A tyrosine sits on a loop of this alpha/beta fold hydrolase from Actinomycetes, right beside a phenylalanine, and both chains of an antibody Fv are modelled reaching toward it. Every structure and binding outcome here comes from computation, and none has been measured.

The target sequence is: MRTISRDGVRIAFEVVGRGRPLVLLHGFYGDRTTWHQSGHVAALADDHRLVLIDARGHGESDAPHDPDSYRIDRQVDDVIAVLDALGIDQAALWGASMGGTIGLHLAWSATRTPGSHRSGTPPPRSLAPP

The starting antibody is: VH: EVQLVESGGGLVQPGGSLRLSCAASGFTLSLYGIHWVRQAPGKGLEWVASIIPIYDIIYYADSVKGRFTISADTSKNTAYLQMNSLRAEDTAVYYCARNGRLGKGGGMVYWGQGTLVTVSS VL: DIQMTQSPSSLSASVGDRVTITCRASQSVLDFLAWYQQKPGKAPKLLIYSASKLQSGVPSRFSGSRSGTDFTLTISSLQPEDFATYYCQQSYDESGLTFGQGTKVEIK

Backbone model:
Amino acid sequence: MRTISRDGVRIAFEVVGRGRPLVLLHGFYGDRTTWHQSGHVAALADDHRLVLIDARGHGESDAPHDPDSYRIDRQVDDVIAVLDALGIDQAALWGASMGGTIGLHLAWSATRTPGSHRSGTPPPRSLAPP
Amino acid sequence: EVQLVESGGGLVQPGGSLRLSCAASGFTLSLYGIHWVRQAPGKGLEWVASIIPIYDIIYYADSVKGRFTISADTSKNTAYLQMNSLRAEDTAVYYCARNGRLGKGGGMVYWGQGTLVTVSS
Amino acid sequence: DIQMTQSPSSLSASVGDRVTITCRASQSVLDFLAWYQQKPGKAPKLLIYSASKLQSGVPSRFSGSRSGTDFTLTISSLQPEDFATYYCQQSYDESGLTFGQGTKVEIK
């Protein structure tokens, strides 16, 4: 599946499972398939609606060459665009390295812009949920 | 054309300092992982440090933590390795390297030709 | 640290031979594994990324595979220019990238 972010970059994502929404953001060297290979999808899909996102510049998402396209606020907009396309108001987020950085900025942005789309604090990187 | 050029190597006494530079051209340095990898004479490759400037991500090998500092100056498109408290075992050719695009697997696609650091009395 | 153990440490083979080099990770690294070729006095050259994907400009006689934590570099028909030392490297742990010890390939 794909959606268009606020700045026109196409963002690839995948939805697996049922239950509470959980966004999975991969690390700098990965893409959304990392979560299948690691066993996170198999462990979590029975209890969660997993939203697996390819960050811009990764996987099947667009990879613009302009440095300004990779500003953290643009990458936060990517996650928001995916959640809006899915009709999700609130989700937990689990991020590895780069994905964790994006997730923290999303949480900060949501608290500073009342009424905007919100995301929960990322759970630990372990397979065991908090 | 992507290029990485190391400079700043030389002979230094134990306890001394050197700063290595990795000048990048043909790409925007701040968008990629930039790595320092060293090779002692006749030995294998050893990772030293990494920086991913856009995400403020920096990592060090345990053998250099507290002695070496990796940094980047985006206005000069250049990465640096400040090496302090140098030891004989730091003697090596130092390469800078960049990962491939699209994030898959972290392979280091582009390498400089290396700069020799010799730590000797 | 994730240890990467290569075998053999060296080998000799004839032109045209099939050569196999293995690398074992001390824990799962998924497909975050690269293979490099290094010739004396030169920087390493990436051959394989993501365990099995051929880097652009690398001859198709090189291939990589994964079975669990065991990784294999294969040269299907060894050429004289393939005399070199080969390294594996994991990037699963971004905070501690590690290389294998190397495998020296000598041409008979």
């Amino acid at each position: 599946m794909r959606t268009i972010s606020r700045d026109g970059v196409r963002i690839a994502f995948e939805v697996v499972g049922r239950g509470r929404p959980l966004v999975l953001l991969h690390g700098f060297y990965g893409d959304r398939t990392t979560w299948h290979q690691s066993g996170h999808v198999a462990a979590l899909a029975d209890d969660h609606r997993l939203v697996l996102i390819d960050a811009r510049g990764h996987g099947e998402s667009d990879a613009p060459h302009d440095p300004d396209s990779y500003r953290i606020d643009r990458q936060v907009d990517d996650v928001i665009a995916v959640l809006d396309a899915l009709g999700i108001d609130q989700a937990a987020l689990w991020g590895a390295s780069m994905g964790g950085t994006i997730g923290l900025h999303l949480a900060w942005s949501a608290t500073r812009t009342p009424g905007s789309h919100r995301s929960g604090t990322p759970p630990p990187r372990s397979l065991a949920p908090p | 054309e992507v290029q990485l050029v190391e400079s700043g190597g030389g002979l230094v006494q134990p306890g001394g300092s050197l700063r290595l530079s990795c000048a990048a051209s043909g790409f925007t340095l701040s968008l990629y992982g930039i790595h320092w990898v060293r090779q002692a004479p006749g030995k294998g490759l050893e990772w030293v440090a990494s920086i991913i400037p856009i995400y403020d991500i920096i990592y060090y090998a345990d053998s250099v933590k507290g002695r070496f500092t990796i940094s980047a100056d985006t206005s000069k498109n250049t990465a640096y390795l400040q090496m302090n408290s140098l030891r004989a075992e730091d003697t090596a050719v130092y390469y800078c390297a960049r990962n491939g695009r699209l994030g898959k697997g972290g392979g280091m696609v582009y390498w400089g030709q290396g700069t020799l650091v010799t730590v000797s009395s | 640290d994730i240890q990467m153990t290569q075998s053999p440490s060296s080998l000799s083979a004839s032109v045209g031979d099939r050569v196999t080099i293995t690398c074992r990770a001390s824990q799962s690294v998924l497909d975050f594994l690269a293979w490099y070729q290094q010739k004396p006095g030169k920087a390493p050259k990436l051959l394989i990324y993501s365990a099995s994907k051929l880097q652009s400009g690398v001859p198709s006689r090189f291939s990589g595979s994964r079975s669990g934590t065991d990784f294999t570099l294969t040269i299907s028909s060894l050429q004289p220019e393939d005399f070199a030392t080969y390294y594996c490297q994991q990037s699963y742990d971004e905070s501690g990238l590690t290389f294998g010890q190397g495998t020296k390939v000598e041409i008979k």

Numbering runs sequentially along each chain, with no antibody scheme. Antibody residues are marked heavy or light, and unmarked residues belong to the target.

That tyrosine is Y29. In the starting model it hydrogen bonds with heavy H35 and touches heavy N99, light F32 and light E94. Its neighbor F28 meets heavy CDR-H2, while CDR-H1 lies over P67 and Y70, and light CDR-L1 rests by T34, Q37 and S38. Each variant is built on the current lead, initially this starting design, and compared with it.

## Phenylalanine at light 94

What does light E94F do in CDR-L3? It makes a far poorer predicted binder. The glutamate lies against Y29 and hydrogen bonds to S97 and the backbone of F28. Phenylalanine keeps only the Y29 contact, and the lack of any polar group to serve the other partners probably explains the cost.

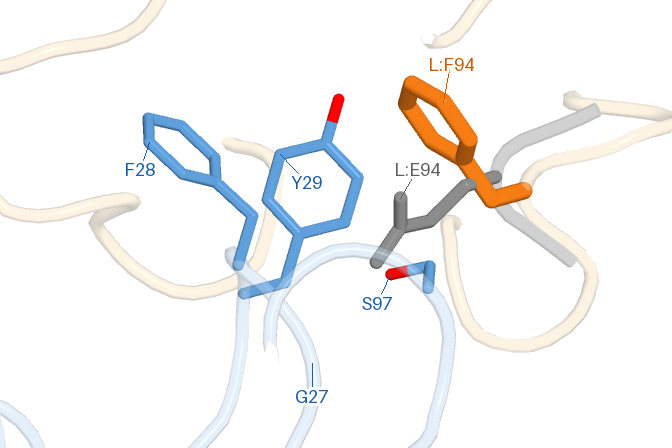
Light E94F near F28, Y29 and S97, with the old side chain in gray, the new one in orange and target residues in blue. Only one of the repeated predictions is pictured each time, with dashes for its possible hydrogen bonds; the text follows the consensus of the predictions, so the two can differ.

## Leucine at light 94

How does light E94L compare? This variant is a poorer predicted binder. Leucine also touches Y29 while giving up the hydrogen bonds, and new contacts from heavy R101 to A63 and H65 do not make up for it. A smaller hydrophobe suffers too, suggesting that glutamate's polar tip matters.

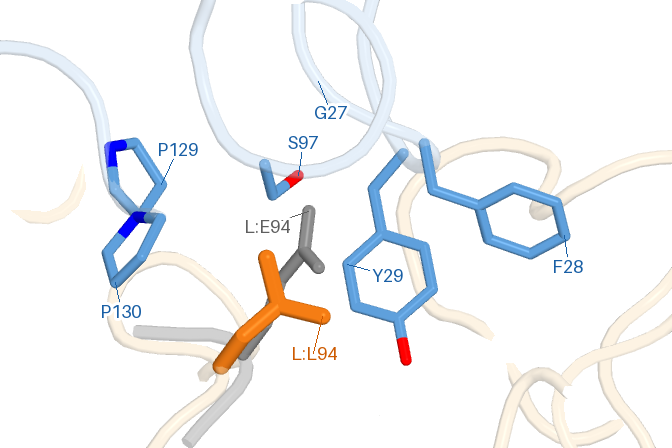
Light E94L beside F28, Y29 and S97.

## A pair in CDR-L1

What comes of light L30V + F32W? The result is a poorer predicted binder. Valine keeps leucine's contact with Q37 but falls short of S38. Tryptophan covers Y29, G30 and T34 as phenylalanine does and adds a hydrogen bond to Q37, yet light E94 loses its bond to the F28 backbone. The larger ring may disturb that arrangement, though either mutation could be responsible.

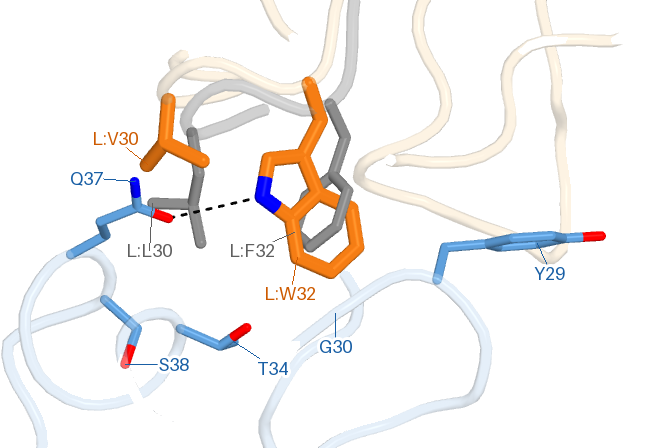
Light L30V + F32W with Y29, G30, T34, Q37 and S38.

## Phenylalanine at heavy 55

What happens with heavy Y55F in CDR-H2? It is a poorer predicted binder. Tyrosine nestles among F28, I72, Q75 and M98 and hydrogen bonds to Q75. Phenylalanine keeps those neighbors and also touches the target's I102, but the bond is gone. Since the side chains differ only by a hydroxyl, this mostly hydrophobic pocket appears to reward a polar tip.

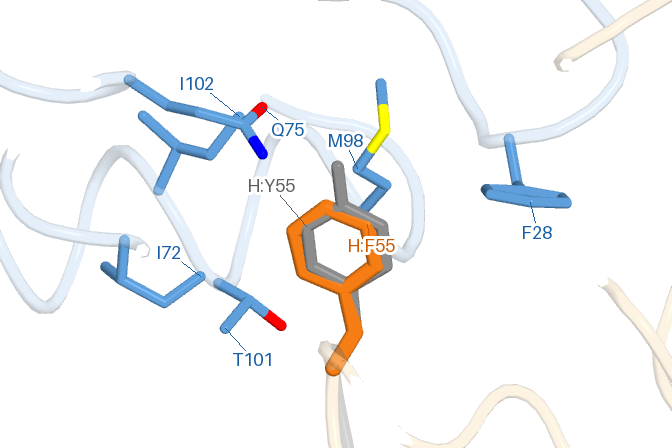
Heavy Y55F among F28, I72, Q75, M98 and the target's I102.

## A pair in CDR-H3

How does heavy N99I + G103E fare? The pair gives a poorer predicted binder. Isoleucine adds F28 to asparagine's contact with Y29. Glycine at heavy 103 skims the target around G57 and H58, whereas glutamate finds no lasting partner, and heavy L31 loses Y70. The loop may lack room for glutamate, but the mutations are not tested separately.

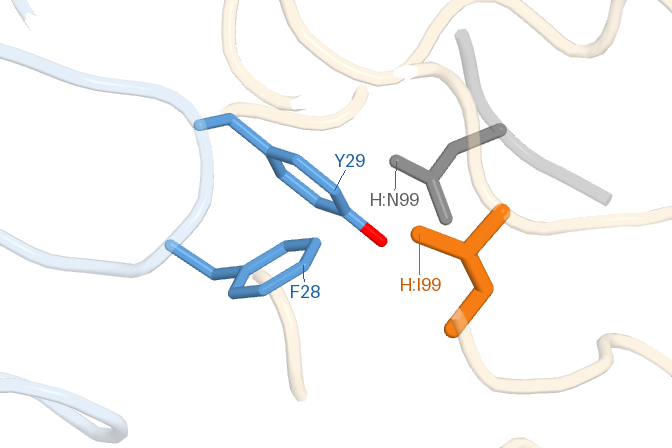
Heavy N99I next to F28 and Y29, with the old binder laid onto the new pose.

## Heavy 35 and light 94

What is the effect of heavy H35T + light E94V? The variant is a much poorer predicted binder. Threonine, in CDR-H1, loses histidine's hydrogen bond to Y29, and valine touches Y29 without glutamate's bonds. The antibody shifts, and both heavy N99 and the backbone of heavy G105 let go of Y29. Removing polar anchors from both chains plausibly loosens the hold on this loop.

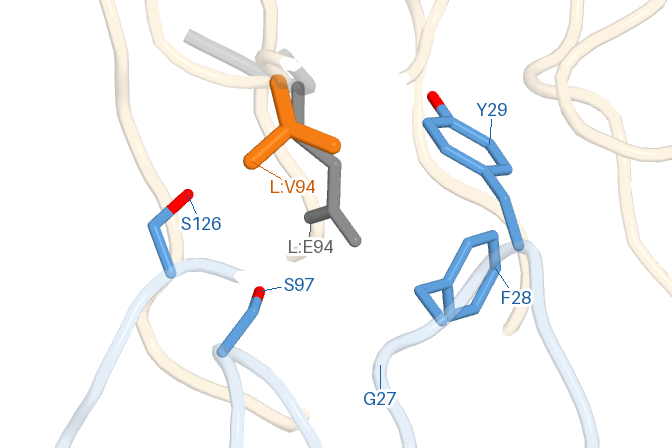
Light E94V near F28, Y29 and S97.

## Heavy 59 and light 30

Where does heavy Y59K + light L30T land? It comes out a poorer predicted binder. The CDR-H2 tyrosine only grazes S97, and lysine makes no persistent contact. Threonine keeps Q37 but loses S38, while light F32 parts from T34. Thinner coverage of that helical patch is a possible cause, though the lysine may contribute.

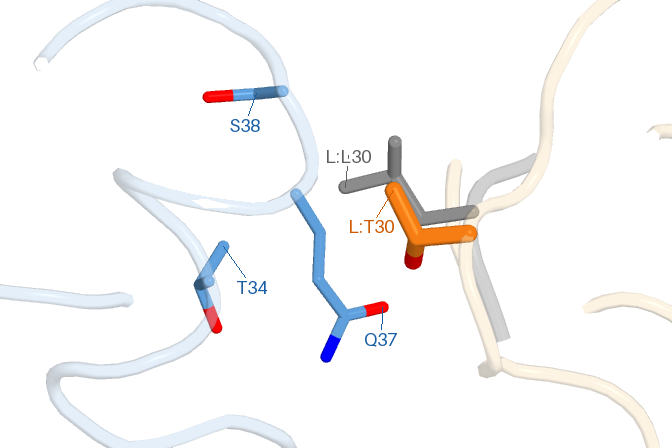
Light L30T facing T34, Q37 and S38.

## Heavy 31 and heavy 102

What does heavy L31I + L102I bring? It is a better predicted binder and becomes the current lead. At heavy 31, isoleucine keeps leucine's contacts with P67 and Y70. At heavy 102 in CDR-H3, leucine just brushes G57 and H58, while isoleucine settles against both and reaches Y70. Branching nearer the backbone may fit this surface more snugly, although the gain belongs to the pair.

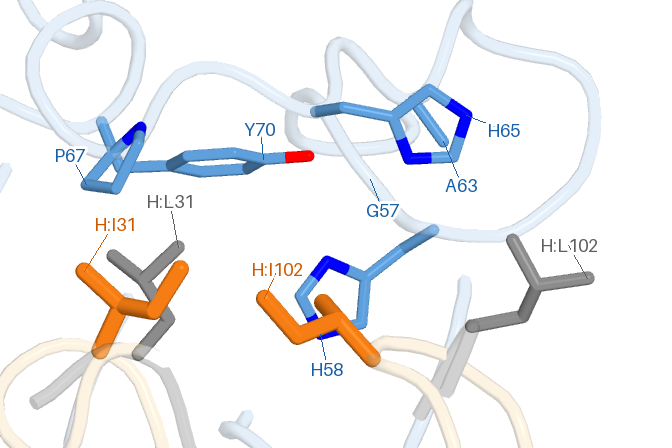
Heavy L31I + L102I with G57, H58, P67 and Y70.

## Leucine at heavy 57

What about heavy I57L in CDR-H2? This gives a better predicted binder, and the mutation joins the current lead. Isoleucine touches S97 and M98, while leucine touches only S97, so the contacts do not explain the improvement. Leucine's shape may simply sit more comfortably in the loop.

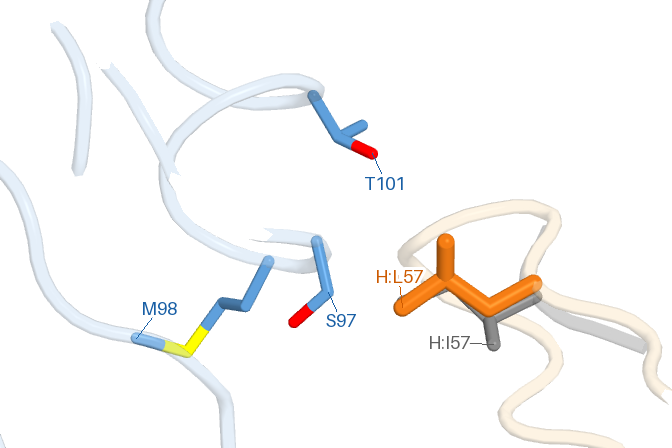
Heavy I57L beside S97, M98 and T101.

## Tyrosine at light 94

How does light E94Y turn out? It is a far poorer predicted binder. Tyrosine lies against G27, Y29 and S97 and preserves a hydrogen bond to the F28 backbone. It loses glutamate's bond to S97, however, and heavy I54 comes off I72. With phenylalanine, leucine and now tyrosine all falling short, the position seems to prefer a slim carboxylate that can accept bonds from both partners.

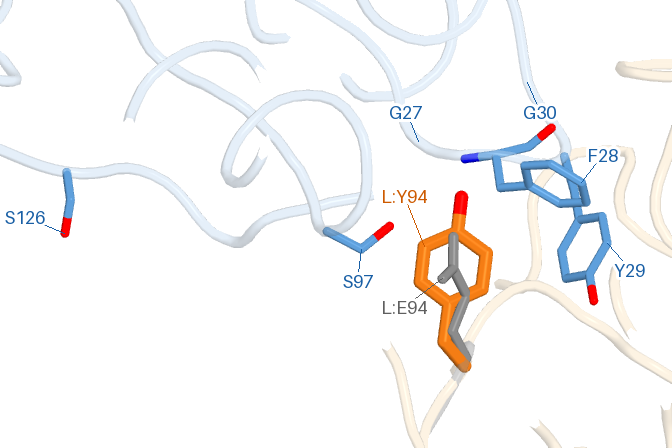
Light E94Y among G27, F28, Y29 and S97.

## Tryptophan at heavy 33

What follows from heavy G33W in CDR-H1? A much poorer predicted binder emerges. Glycine scarcely meets F28, while tryptophan presses against F28 and Y29. The antibody moves and picks up other contacts, but heavy H35 loses its bond to Y29, heavy I52 leaves F28 and heavy I54 leaves I72. Glycine probably supplies space that the target's aromatic pair needs.

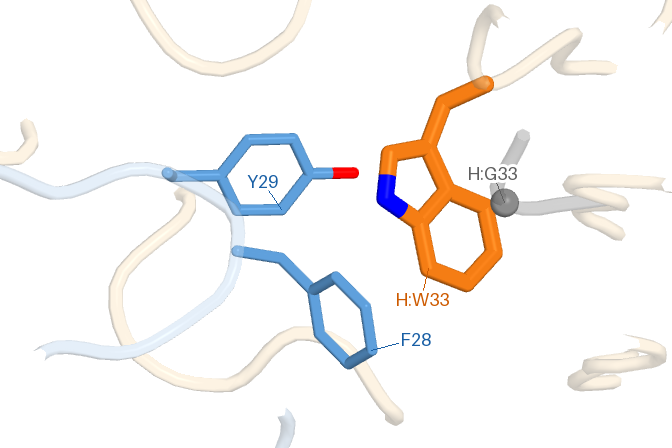
Heavy G33W next to F28 and Y29.

## Valine at heavy 55

What does heavy Y55V change? The variant is a far poorer predicted binder. Valine retains tyrosine's contacts with M98 and T101, including a backbone hydrogen bond to T101, but no longer reaches F28, I72 or Q75. Phenylalanine costs less in its own comparison, which suggests that the ring's filling of the pocket matters alongside the hydroxyl.

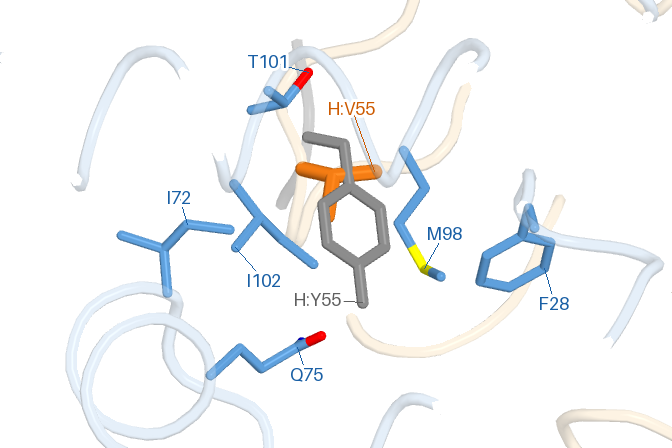
Heavy Y55V with F28, I72, Q75, M98 and T101.

## Glutamate at heavy 101

What happens when heavy R101E reverses a charge in CDR-H3? It yields a better predicted binder and is carried into the current lead. Neither side chain holds a lasting contact with the target. Elsewhere, heavy I102 gains F28 and light S91 gains Y29. The benefit may be indirect, through loop shape or overall charge, but the contacts cannot settle which.

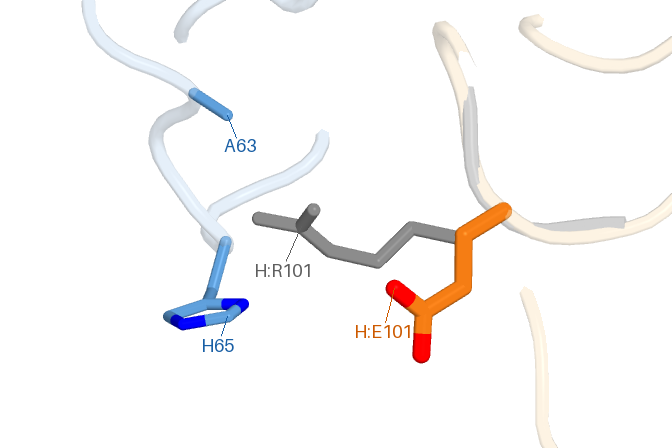
Heavy R101E near A63 and H65.

## Glutamine at heavy 103

How does heavy G103Q perform? It is a poorer predicted binder. Glycine passes lightly over G57 and H58, whereas glutamine forms a backbone-to-backbone hydrogen bond with G57. Heavy N99 gains F28, but heavy I102 loses it. Taken with the earlier variant carrying glutamate here, this hints that glycine's small size or flexibility helps CDR-H3 sit well.

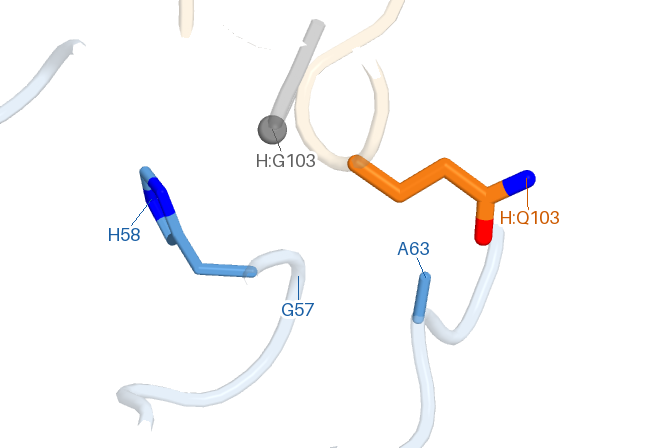
Heavy G103Q beside G57, H58 and A63.

## Heavy 52 and light 30

What results from heavy I52D + light L30S? Together they make a much poorer predicted binder. Isoleucine in CDR-H2 rests on F28, which aspartate hardly reaches. Serine swaps leucine's packing against Q37 for a hydrogen bond, and heavy I31 loses P67. A charge beside a nonpolar ring is a likely liability, though its share of the loss is unknown.

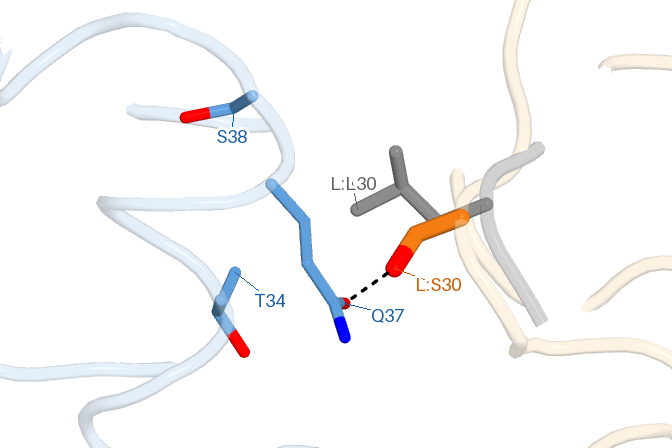
Light L30S facing T34, Q37 and S38.

## A pair in CDR-H2

Where does heavy I52K + L57Y leave the design? It is a poorer predicted binder. Lysine keeps isoleucine's F28 contact and also touches and hydrogen bonds to Y29. Tyrosine only skims Y29 and S97, losing leucine's firmer contact with the serine. Burying lysine's charge or accommodating the larger ring could each outweigh the new bond.

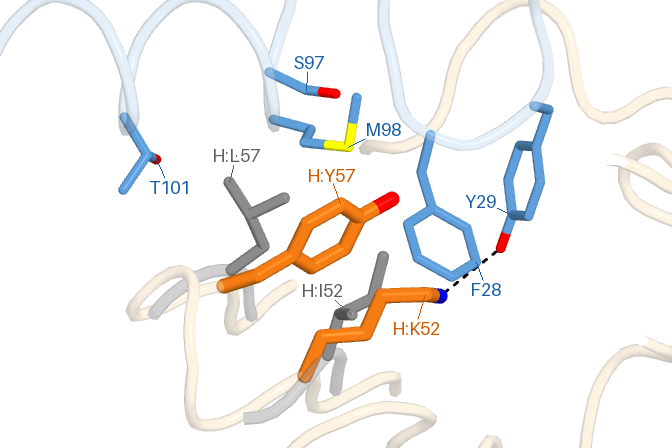
Heavy I52K + L57Y with F28, Y29, S97 and M98.

## Heavy 55 and heavy 106

What does heavy Y55R + G106A produce? The outcome is a far poorer predicted binder. Arginine keeps F28, M98 and a bond to Q75, reaches Y70, and adds bonds to H58 and the R56 backbone, but gives up I72 and T101. Alanine in CDR-H3 leans on Y29, which glycine only grazes, and heavy H35 loses its bond there. A charge in the hydrophobic pocket, crowding at Y29, or both may be to blame.

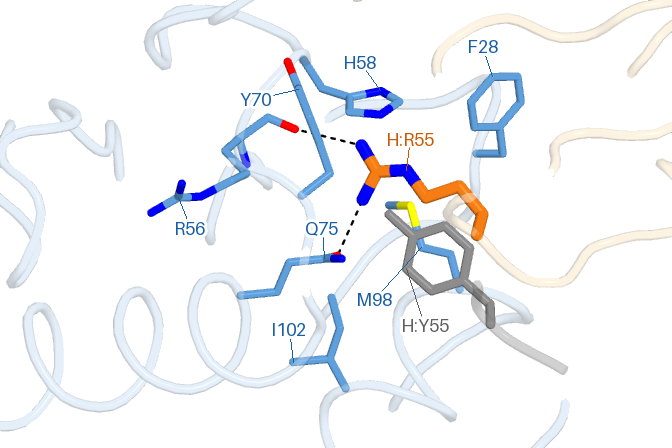
Heavy Y55R among F28, R56, H58, Y70, Q75 and M98.

## The resulting antibody

The best design carries heavy L31I + I57L + R101E + L102I and an unchanged light chain. It is a far better predicted binder than the start, with a confidently modelled interface.

Its sequence is: VH: EVQLVESGGGLVQPGGSLRLSCAASGFTLSIYGIHWVRQAPGKGLEWVASIIPIYDLIYYADSVKGRFTISADTSKNTAYLQMNSLRAEDTAVYYCARNGEIGKGGGMVYWGQGTLVTVSS VL: DIQMTQSPSSLSASVGDRVTITCRASQSVLDFLAWYQQKPGKAPKLLIYSASKLQSGVPSRFSGSRSGTDFTLTISSLQPEDFATYYCQQSYDESGLTFGQGTKVEIK

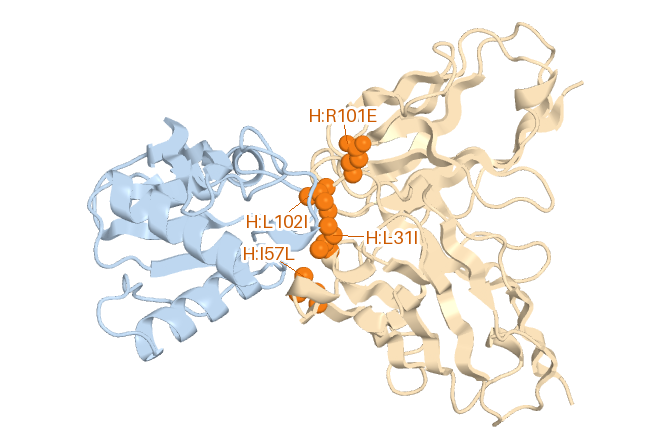
The whole final complex, with the target in pale blue, the antibody in pale orange and side chains that differ from the start as orange spheres.

## What this target wants

The predictions favor an interface built around F28 and Y29. Glutamate at light 94 bonds to the F28 backbone and S97, and histidine at heavy 35 bonds to Y29. Tyrosine at heavy 55 offers a ring to the pocket of F28, I72 and M98, and a hydroxyl to Q75.

Around these anchors, the models favor medium-sized hydrophobes: isoleucine at heavy 31 over P67 and Y70, isoleucine at heavy 102 against F28, G57 and Y70, and leucine at heavy 57 by S97. Isoleucine at heavy 52, leucine at light 30 and phenylalanine at light 32 look worth keeping, though they are only changed in pairs. At heavy 101, glutamate is preferred to arginine despite making no lasting contact.

The predictions argue against nonpolar or aromatic replacements at light 94, against removing the ring or hydroxyl at heavy 55, and against bulk at the glycines of heavy 33 and 103. More tentatively, they disfavor charges beside F28. A new hydrogen bond is no guarantee of better predicted binding here, especially when an existing contact is lost along the way.